# Shaping a minibinder for cyclin pch1

How does a small protein grip a surface that is both oily and polar? The site on cyclin pch1, from Harpellales, is mostly helical, with aromatic and aliphatic side chains set among charges and amides. Covering the first kind shields them from water, while covering the second can cost them their hydrogen bonds.

Target sequence: MSCEQWIFCKDDLFNTPSIIDGSTFDQEWEQRYKGINFIHKVIRQLKLPQVVATTASVYFNRFYMRKSLTEFHPYDIAGTVLFLSSKVEEKAVGLTGISHACAQVGAQASLPLDDKSVLTWKNLILKNEPLVMEMNCFDLVPIHPYENIMATLSNLKRNF

Starting minibinder, 87 residues: MTMYLKFIEDNNMSKEEERRFFEALAYAVLILYENGNDVDSLTEEEFKKRLSERAPDATEEEIKILYKVITNPKEYYFLIFLVFMMN

This is the structural model for those sequences.
Amino acid sequence: MSCEQWIFCKDDLFNTPSIIDGSTFDQEWEQRYKGINFIHKVIRQLKLPQVVATTASVYFNRFYMRKSLTEFHPYDIAGTVLFLSSKVEEKAVGLTGISHACAQVGAQASLPLDDKSVLTWKNLILKNEPLVMEMNCFDLVPIHPYENIMATLSNLKRNF
Amino acid sequence: MTMYLKFIEDNNMSKEEERRFFEALAYAVLILYENGNDVDSLTEEEFKKRLSERAPDATEEEIKILYKVITNPKEYYFLIFLVFMMN
């Protein structure tokens, strides 16, 4: 039983679904950065530990190895992976808490809990969560940065 | 020209130098995570000390490049991401 489905060569990153759809490499990475930065802003607002952001970022990047940024906006997926990561890391805030924070980060403003955008975020996260889980092949475990970095060091010869 | 290929070209890296650079970059990313992803509080002196402990073969030039990479994530996020995806 191999866990090698998440091992990518350098060249795989030049043939992503977004690039196949017509995005340039630079456009894709700019959009991915926006999504990752959104995750970090929500984490800071909710005062969640860094491991939640790290795990969410891995789920985010795995998703876009299988789906295109032209079809799935990076903020939509960022909020969804953050909700999922909070549960996986046992730091659950609840759907309303995540959705409220996402809405406030998106608006760059404080919002009441009953704001329309909070409901919009709730529906969006619930809609996308099963697809995010599927695109991560239900391999949803806490992801420690040390393990990722040690795995990279072990696989350097394969990439160079 | 992609930003990755331009980075390699601008730094005139051979394939061996590219491999060694990415090894040191992996340790540089770890140092940033240990610093809470706070680029503003991580001085070059502290970074150099910690990187030299983990990647003693890194040259002074490589250390300067690595510090620039991890403290300017908007420009160099693609390199940081490669560390996480080439495992």

All structures and binding effects here come from computed models of the complex, not from measurement. The starting design has no reliably predicted binding mode. Each mutant is made from the current lead and compared with it.

## Helices 2 and 5 of the binder

Does E23->M/V29->L/N37->F leave binding intact? Yes, and the prediction improves. A defined complex emerges, with M23 in helix 2 lying against the target's L156, K157 and F160. L29, in the same helix, grazes target I149, and the loop residue F37 meets target Q50. Methionine plausibly suits its greasy surroundings better than glutamate, but no single mutation can take the credit. All three enter the current lead.

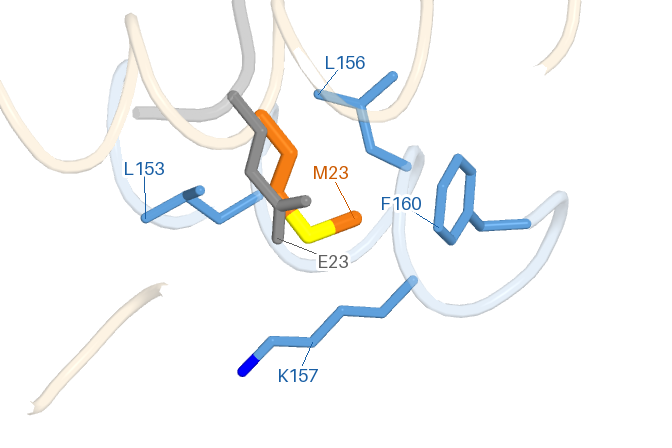
E23->M, with the old side chain in gray, the new one in orange, and target L153, L156, K157 and F160 in blue. Here and below, any dashes link polar atoms that lie close in one sampled model; a bond that most other predictions lack is treated as absent in the text.

Does Y77->W, in helix 5, preserve the binder's affinity? No, predicted affinity drops. The tyrosine rests against the target's Y33, I36 and H40 and hydrogen-bonds to that histidine. With tryptophan, the model no longer settles on a binding mode. The larger ring, which also lacks the hydroxyl, may fit this spot poorly. Y77 stays.

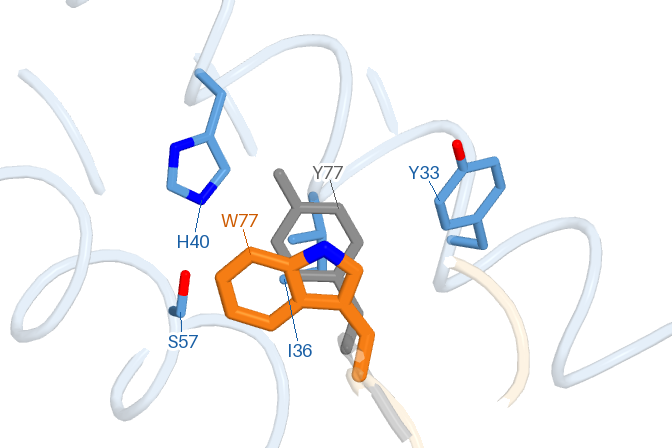
Y77->W beside target Y33, I36, H40 and S57.

Does F22->K weaken binding? Yes, severely, in the prediction. F22, in helix 2, covers the target's L156, and the lysine mutant cannot be placed on the target with confidence. A leucine offers nothing to a charged amine, so the swap probably trades a useful hydrophobic contact for a group that prefers water. F22 is kept.

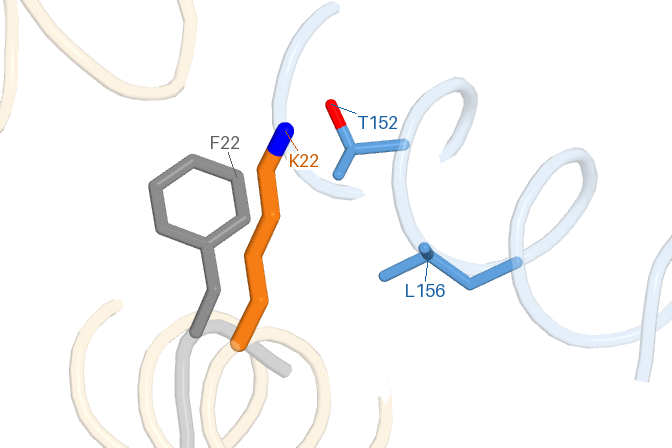
F22->K with target T152 and L156.

Does binding survive P73->D? Yes, and it is predicted to improve. In helix 5, proline and aspartate alike only brush the target's Y33. Elsewhere, binder R19 gains contact with target L156, while binder Y77 loses its hydrogen bond to H40 and F78 leaves target L13. These contacts do not explain the gain, though aspartate often stabilizes the beginning of a helix. D73 joins the current lead.

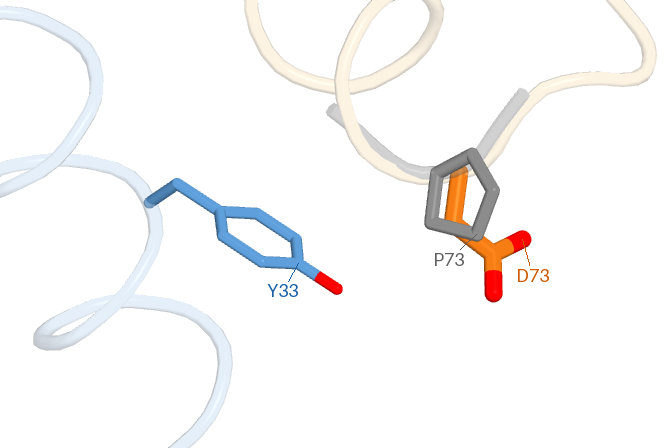
P73->D next to target Y33.

## The binder's C-terminal aromatics and their surroundings

Is affinity maintained with F7->Y/S41->T/F84->Y? No, predicted affinity falls sharply, and no dependable complex remains. Neither F7 in helix 1 nor S41 in a loop has a lasting contact with the target beforehand, whereas F84 in helix 5 sits among the target's I143, P145, N148 and I149. That makes position 84 a natural suspect, but the other two could act through the binder's fold. The mutant is set aside.

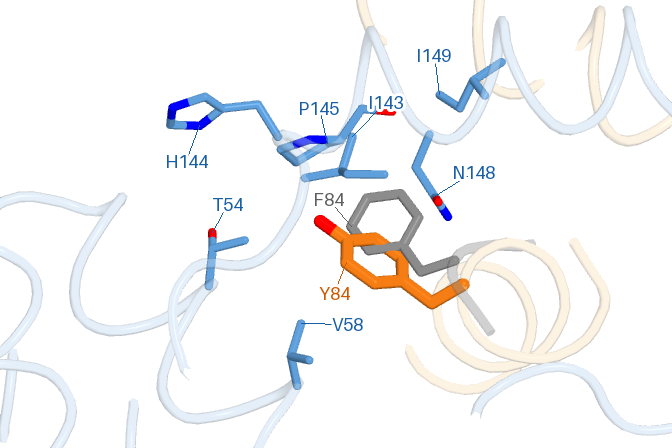
F84->Y among target residues including I143, P145, N148 and I149.

Does Y27->M/F81->Y/N87->F loosen the binder's hold? Yes, the model predicts a large loss and finds no convincing placement. In the current lead, Y27 of helix 2 touches target L153 and hydrogen-bonds to K157, a bond methionine is ill equipped to replace. F81 of helix 5 nestles among target L13, W29, N61 and M65, where an added hydroxyl may be awkward. The terminal N87 only skims the target. The blame cannot be divided, and none of the three is kept.

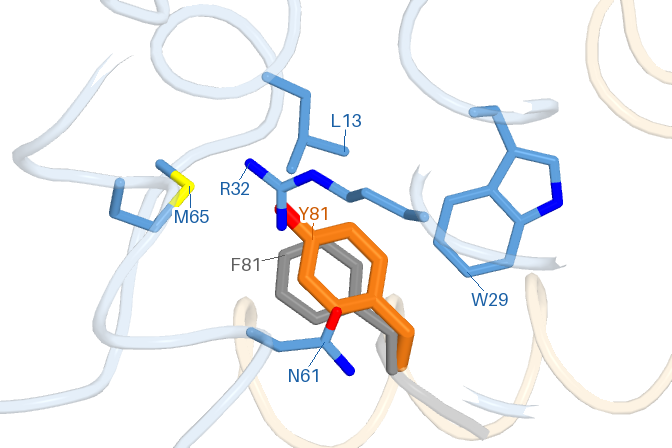
F81->Y with target L13, W29, R32, N61 and M65.

Does F84->Y alone leave binding intact? No, it impairs predicted binding. The tyrosine keeps target N148 and reaches V58, but gives up I143, P145 and I149. Binder V83 also loses its backbone hydrogen bond to target T152, and M23 slips off K157. In this background, the hydroxyl seems to draw the ring away from its nonpolar partners. The current lead is unchanged.

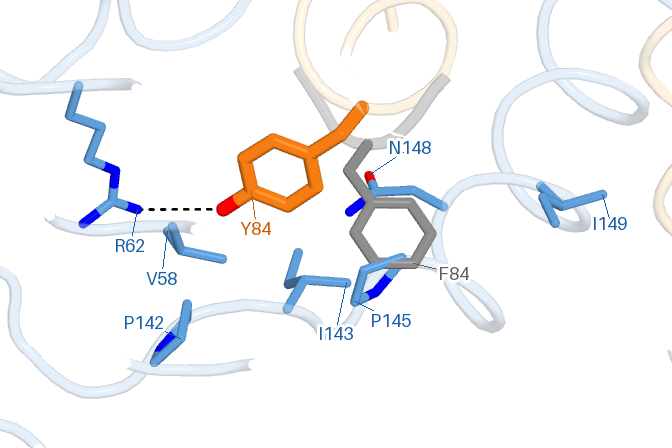
F84->Y with target residues including V58, I143, P145, N148 and I149.

Does affinity hold up under S41->T/I80->E/F84->Y? It does more than that: predicted affinity rises. Here Y84 retains the target's P145, N148 and I149 and picks up T54, though not I143. In helix 5, I80 has no steady partner, while E80 lightly touches target T54 and S57, whose hydroxyls may suit a carboxylate. T41, like the serine, stays clear of the target, and binder R19 loses target F160. Since F84->Y alone is unfavorable, the tyrosine's worth apparently depends on its company. All three are carried forward.

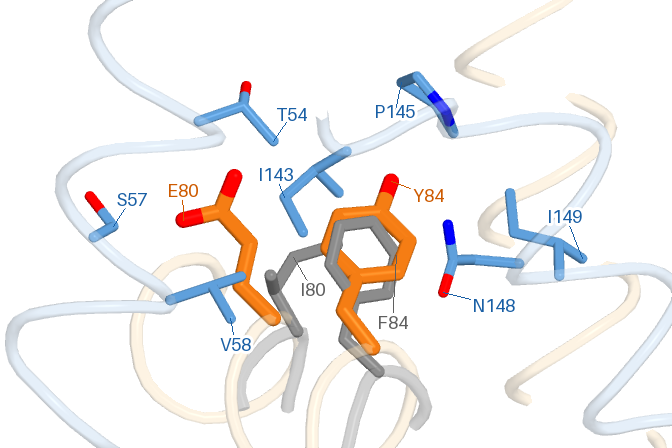
F84->Y and I80->E near target residues including T54, S57, P145, N148 and I149.

Does Y84->W weaken binding? Yes, according to the model. Tryptophan still contacts target T54, P145 and N148, but exchanges I149 for V58, and binder F37 loses touch with target P145. The bulkier ring seems to shift the packing without improving it, so Y84 remains.

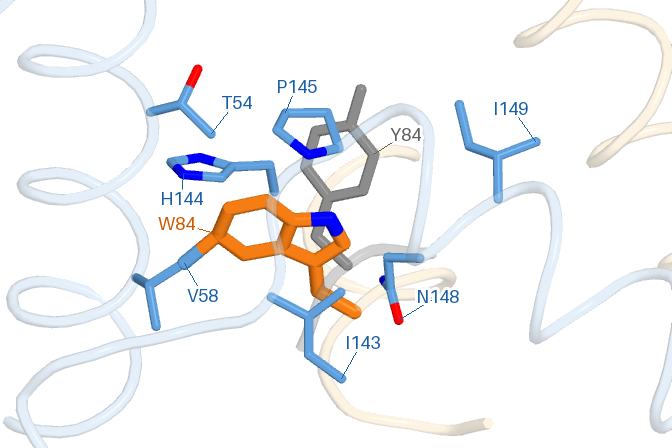
Y84->W with target residues including T54, V58, P145, N148 and I149.

## Helix 2 away from the target

Does L25->G leave binding undamaged? Yes, and predicted binding gets stronger. Neither leucine nor glycine at this helix 2 position makes a steady contact with the target. Binder R19 and M23 both gain target F160, while F37 loses target P145. Removing the side chain may let the helix settle differently, but this is only an inference, and glycine usually destabilizes helices. G25 becomes part of the current lead.

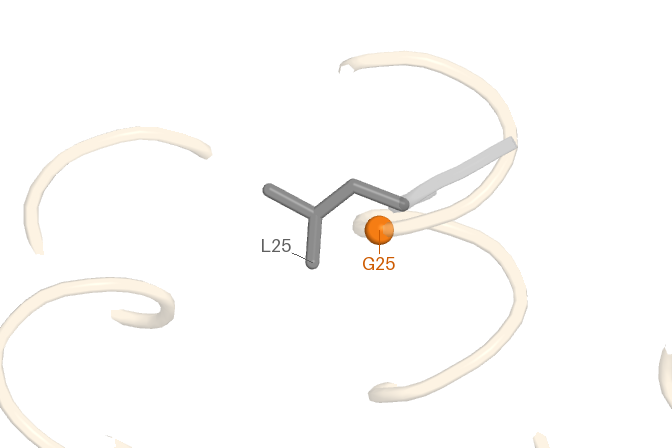
L25->G, with no target residue near enough to be drawn.

## Helix 5 and the flanking contacts

Does F81->N preserve affinity? No, modelled affinity drops. Asparagine hydrogen-bonds to the target's N61 but abandons L13, W29 and M65, all of which the phenyl ring reaches. Nearby, binder M85 trades target R62 for L13, and M86 loses F8 and K10. The new bond apparently cannot pay for the lost hydrophobic burial, and F81 is retained.

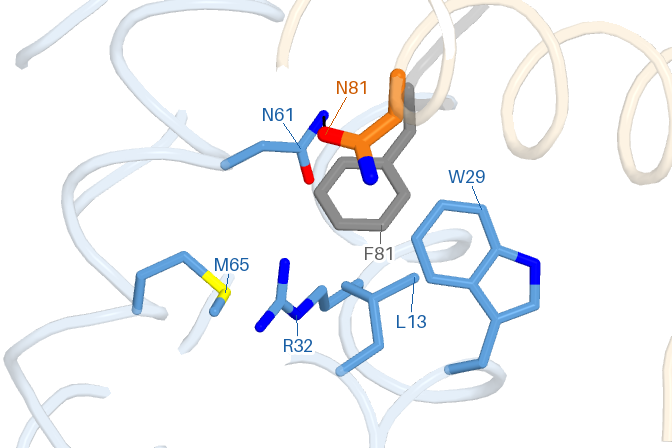
F81->N facing target L13, W29, R32, N61 and M65.

Does the longer amide of F81->Q weaken binding? Yes, the predicted loss is large. Glutamine also bonds to target N61 and keeps W29, yet misses L13 and M65. Binder Y77 shifts from target H40 to W29 and R32, while K74 loses W29 and M23 loses F160. Extra reach seems no substitute for a nonpolar ring, and the mutation is discarded.

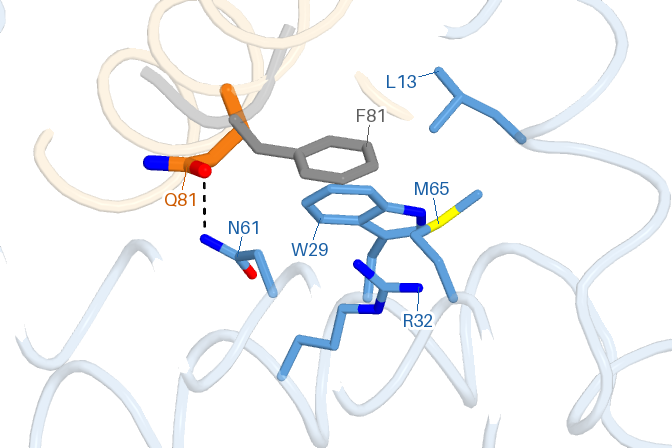
F81->Q with target L13, W29, R32, N61 and M65.

Does R19->K/E34->L/V83->P leave binding intact? No, it greatly impairs predicted binding. In helix 2, K19 keeps arginine's contact with target F160, while L34 loses glutamate's faint touch on Y146. In helix 5, the backbone hydrogen bond from V83 to target T152 disappears. The whole binder shifts, and F81 loses target L13. Proline, which lacks an amide hydrogen and bends helices, is a plausible cause, though it is not tested alone. None is adopted.

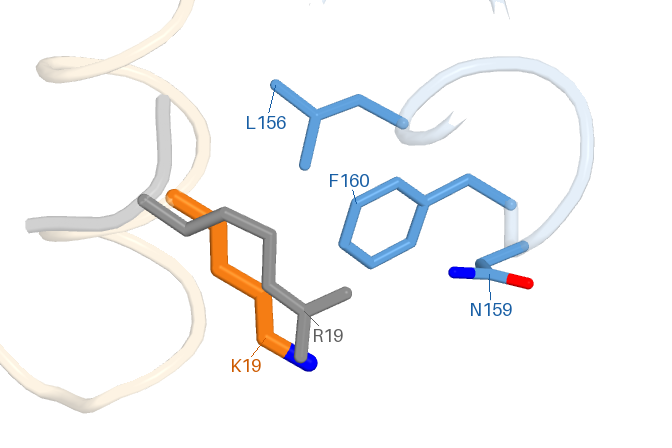
R19->K beside target L156, N159 and F160.

Is affinity retained with Y33->F/K74->D/F81->T? No, computed affinity falls steeply. Binder F33, in helix 2, keeps tyrosine's contacts with target P145 and Y146. In helix 5, K74 lies along target W29, E30 and Y33 and forms a salt bridge with E30. Aspartate keeps only Y33, and its charge would repel the glutamate. T81 bonds to target N61 and touches W29 but, like both amides, misses L13 and M65. Either helix 5 mutation could be costly, and the current lead stands.

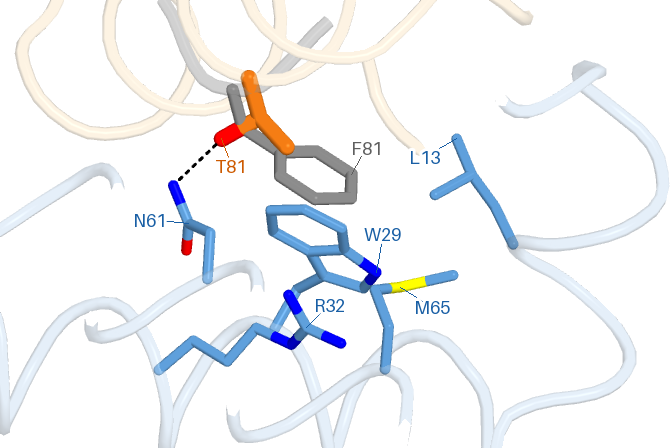
F81->T among target L13, W29, R32, N61 and M65.

Does Y33->F/M85->W/M86->I weaken binding? Yes, it is predicted to. Binder F33 again holds target P145 and Y146. At the end of helix 5, M85 contacts target F8, N61 and R62 and makes a backbone-to-backbone hydrogen bond with F8. Tryptophan touches R62 and M65 and loses that bond. In the following loop, M86 lies along target F8, C9 and K10, whereas isoleucine meets only W6. Flexible methionines may follow this target loop better, although the effects cannot be separated. These mutations are dropped.

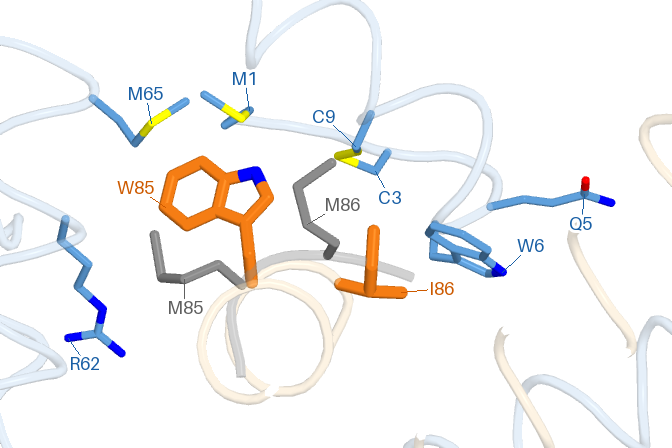
M85->W and M86->I near target residues including W6, C9, R62 and M65.

## What the target asks of a binder

The best design overall is the L25->G mutant, carrying E23->M/L25->G/V29->L/N37->F/S41->T/P73->D/I80->E/F84->Y. It has a confidently modelled interface and is predicted to bind far better than the start.

Final sequence: MTMYLKFIEDNNMSKEEERRFFMAGAYALLILYENGFDVDTLTEEEFKKRLSERAPDATEEEIKILYKVITNDKEYYFLEFLVYMMN

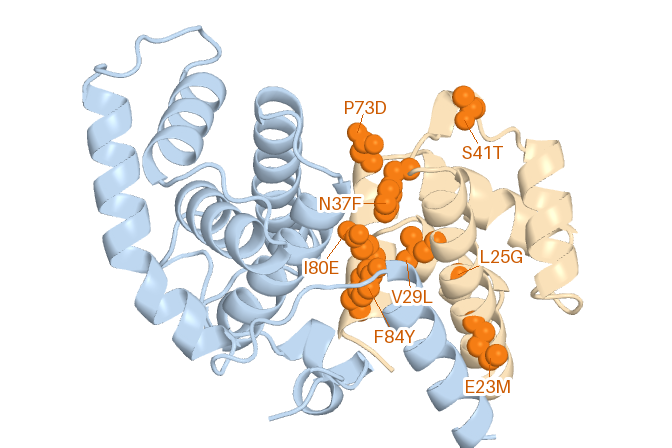
The final complex, with the target in pale blue, the binder in pale orange, and side chains that differ from the start as orange spheres.

On helix 2, the predictions favor hydrophobic F22 and M23 against the target's stretch from T152 to F160, with Y27 bonding to K157 and an aromatic ring at binder position 33 over P145 and Y146.

On helix 5, they favor Y77 beside target I36 and H40, and above all F81 among L13, W29 and M65. Position 84 suits tyrosine over tryptophan, but tyrosine is favored only together with T41 and E80. The best model also keeps K74 opposite target E30, backbone hydrogen bonds from V83 and M85, and M86 along the target's F8 loop.

They argue against lysine at binder position 22, tryptophan at 77 and small polar side chains at 81, and less certainly against aspartate at 74, proline at 83 and replacing the two C-terminal methionines. At position 81 especially, a new hydrogen bond is predicted to be a poor exchange for a well-seated aromatic ring.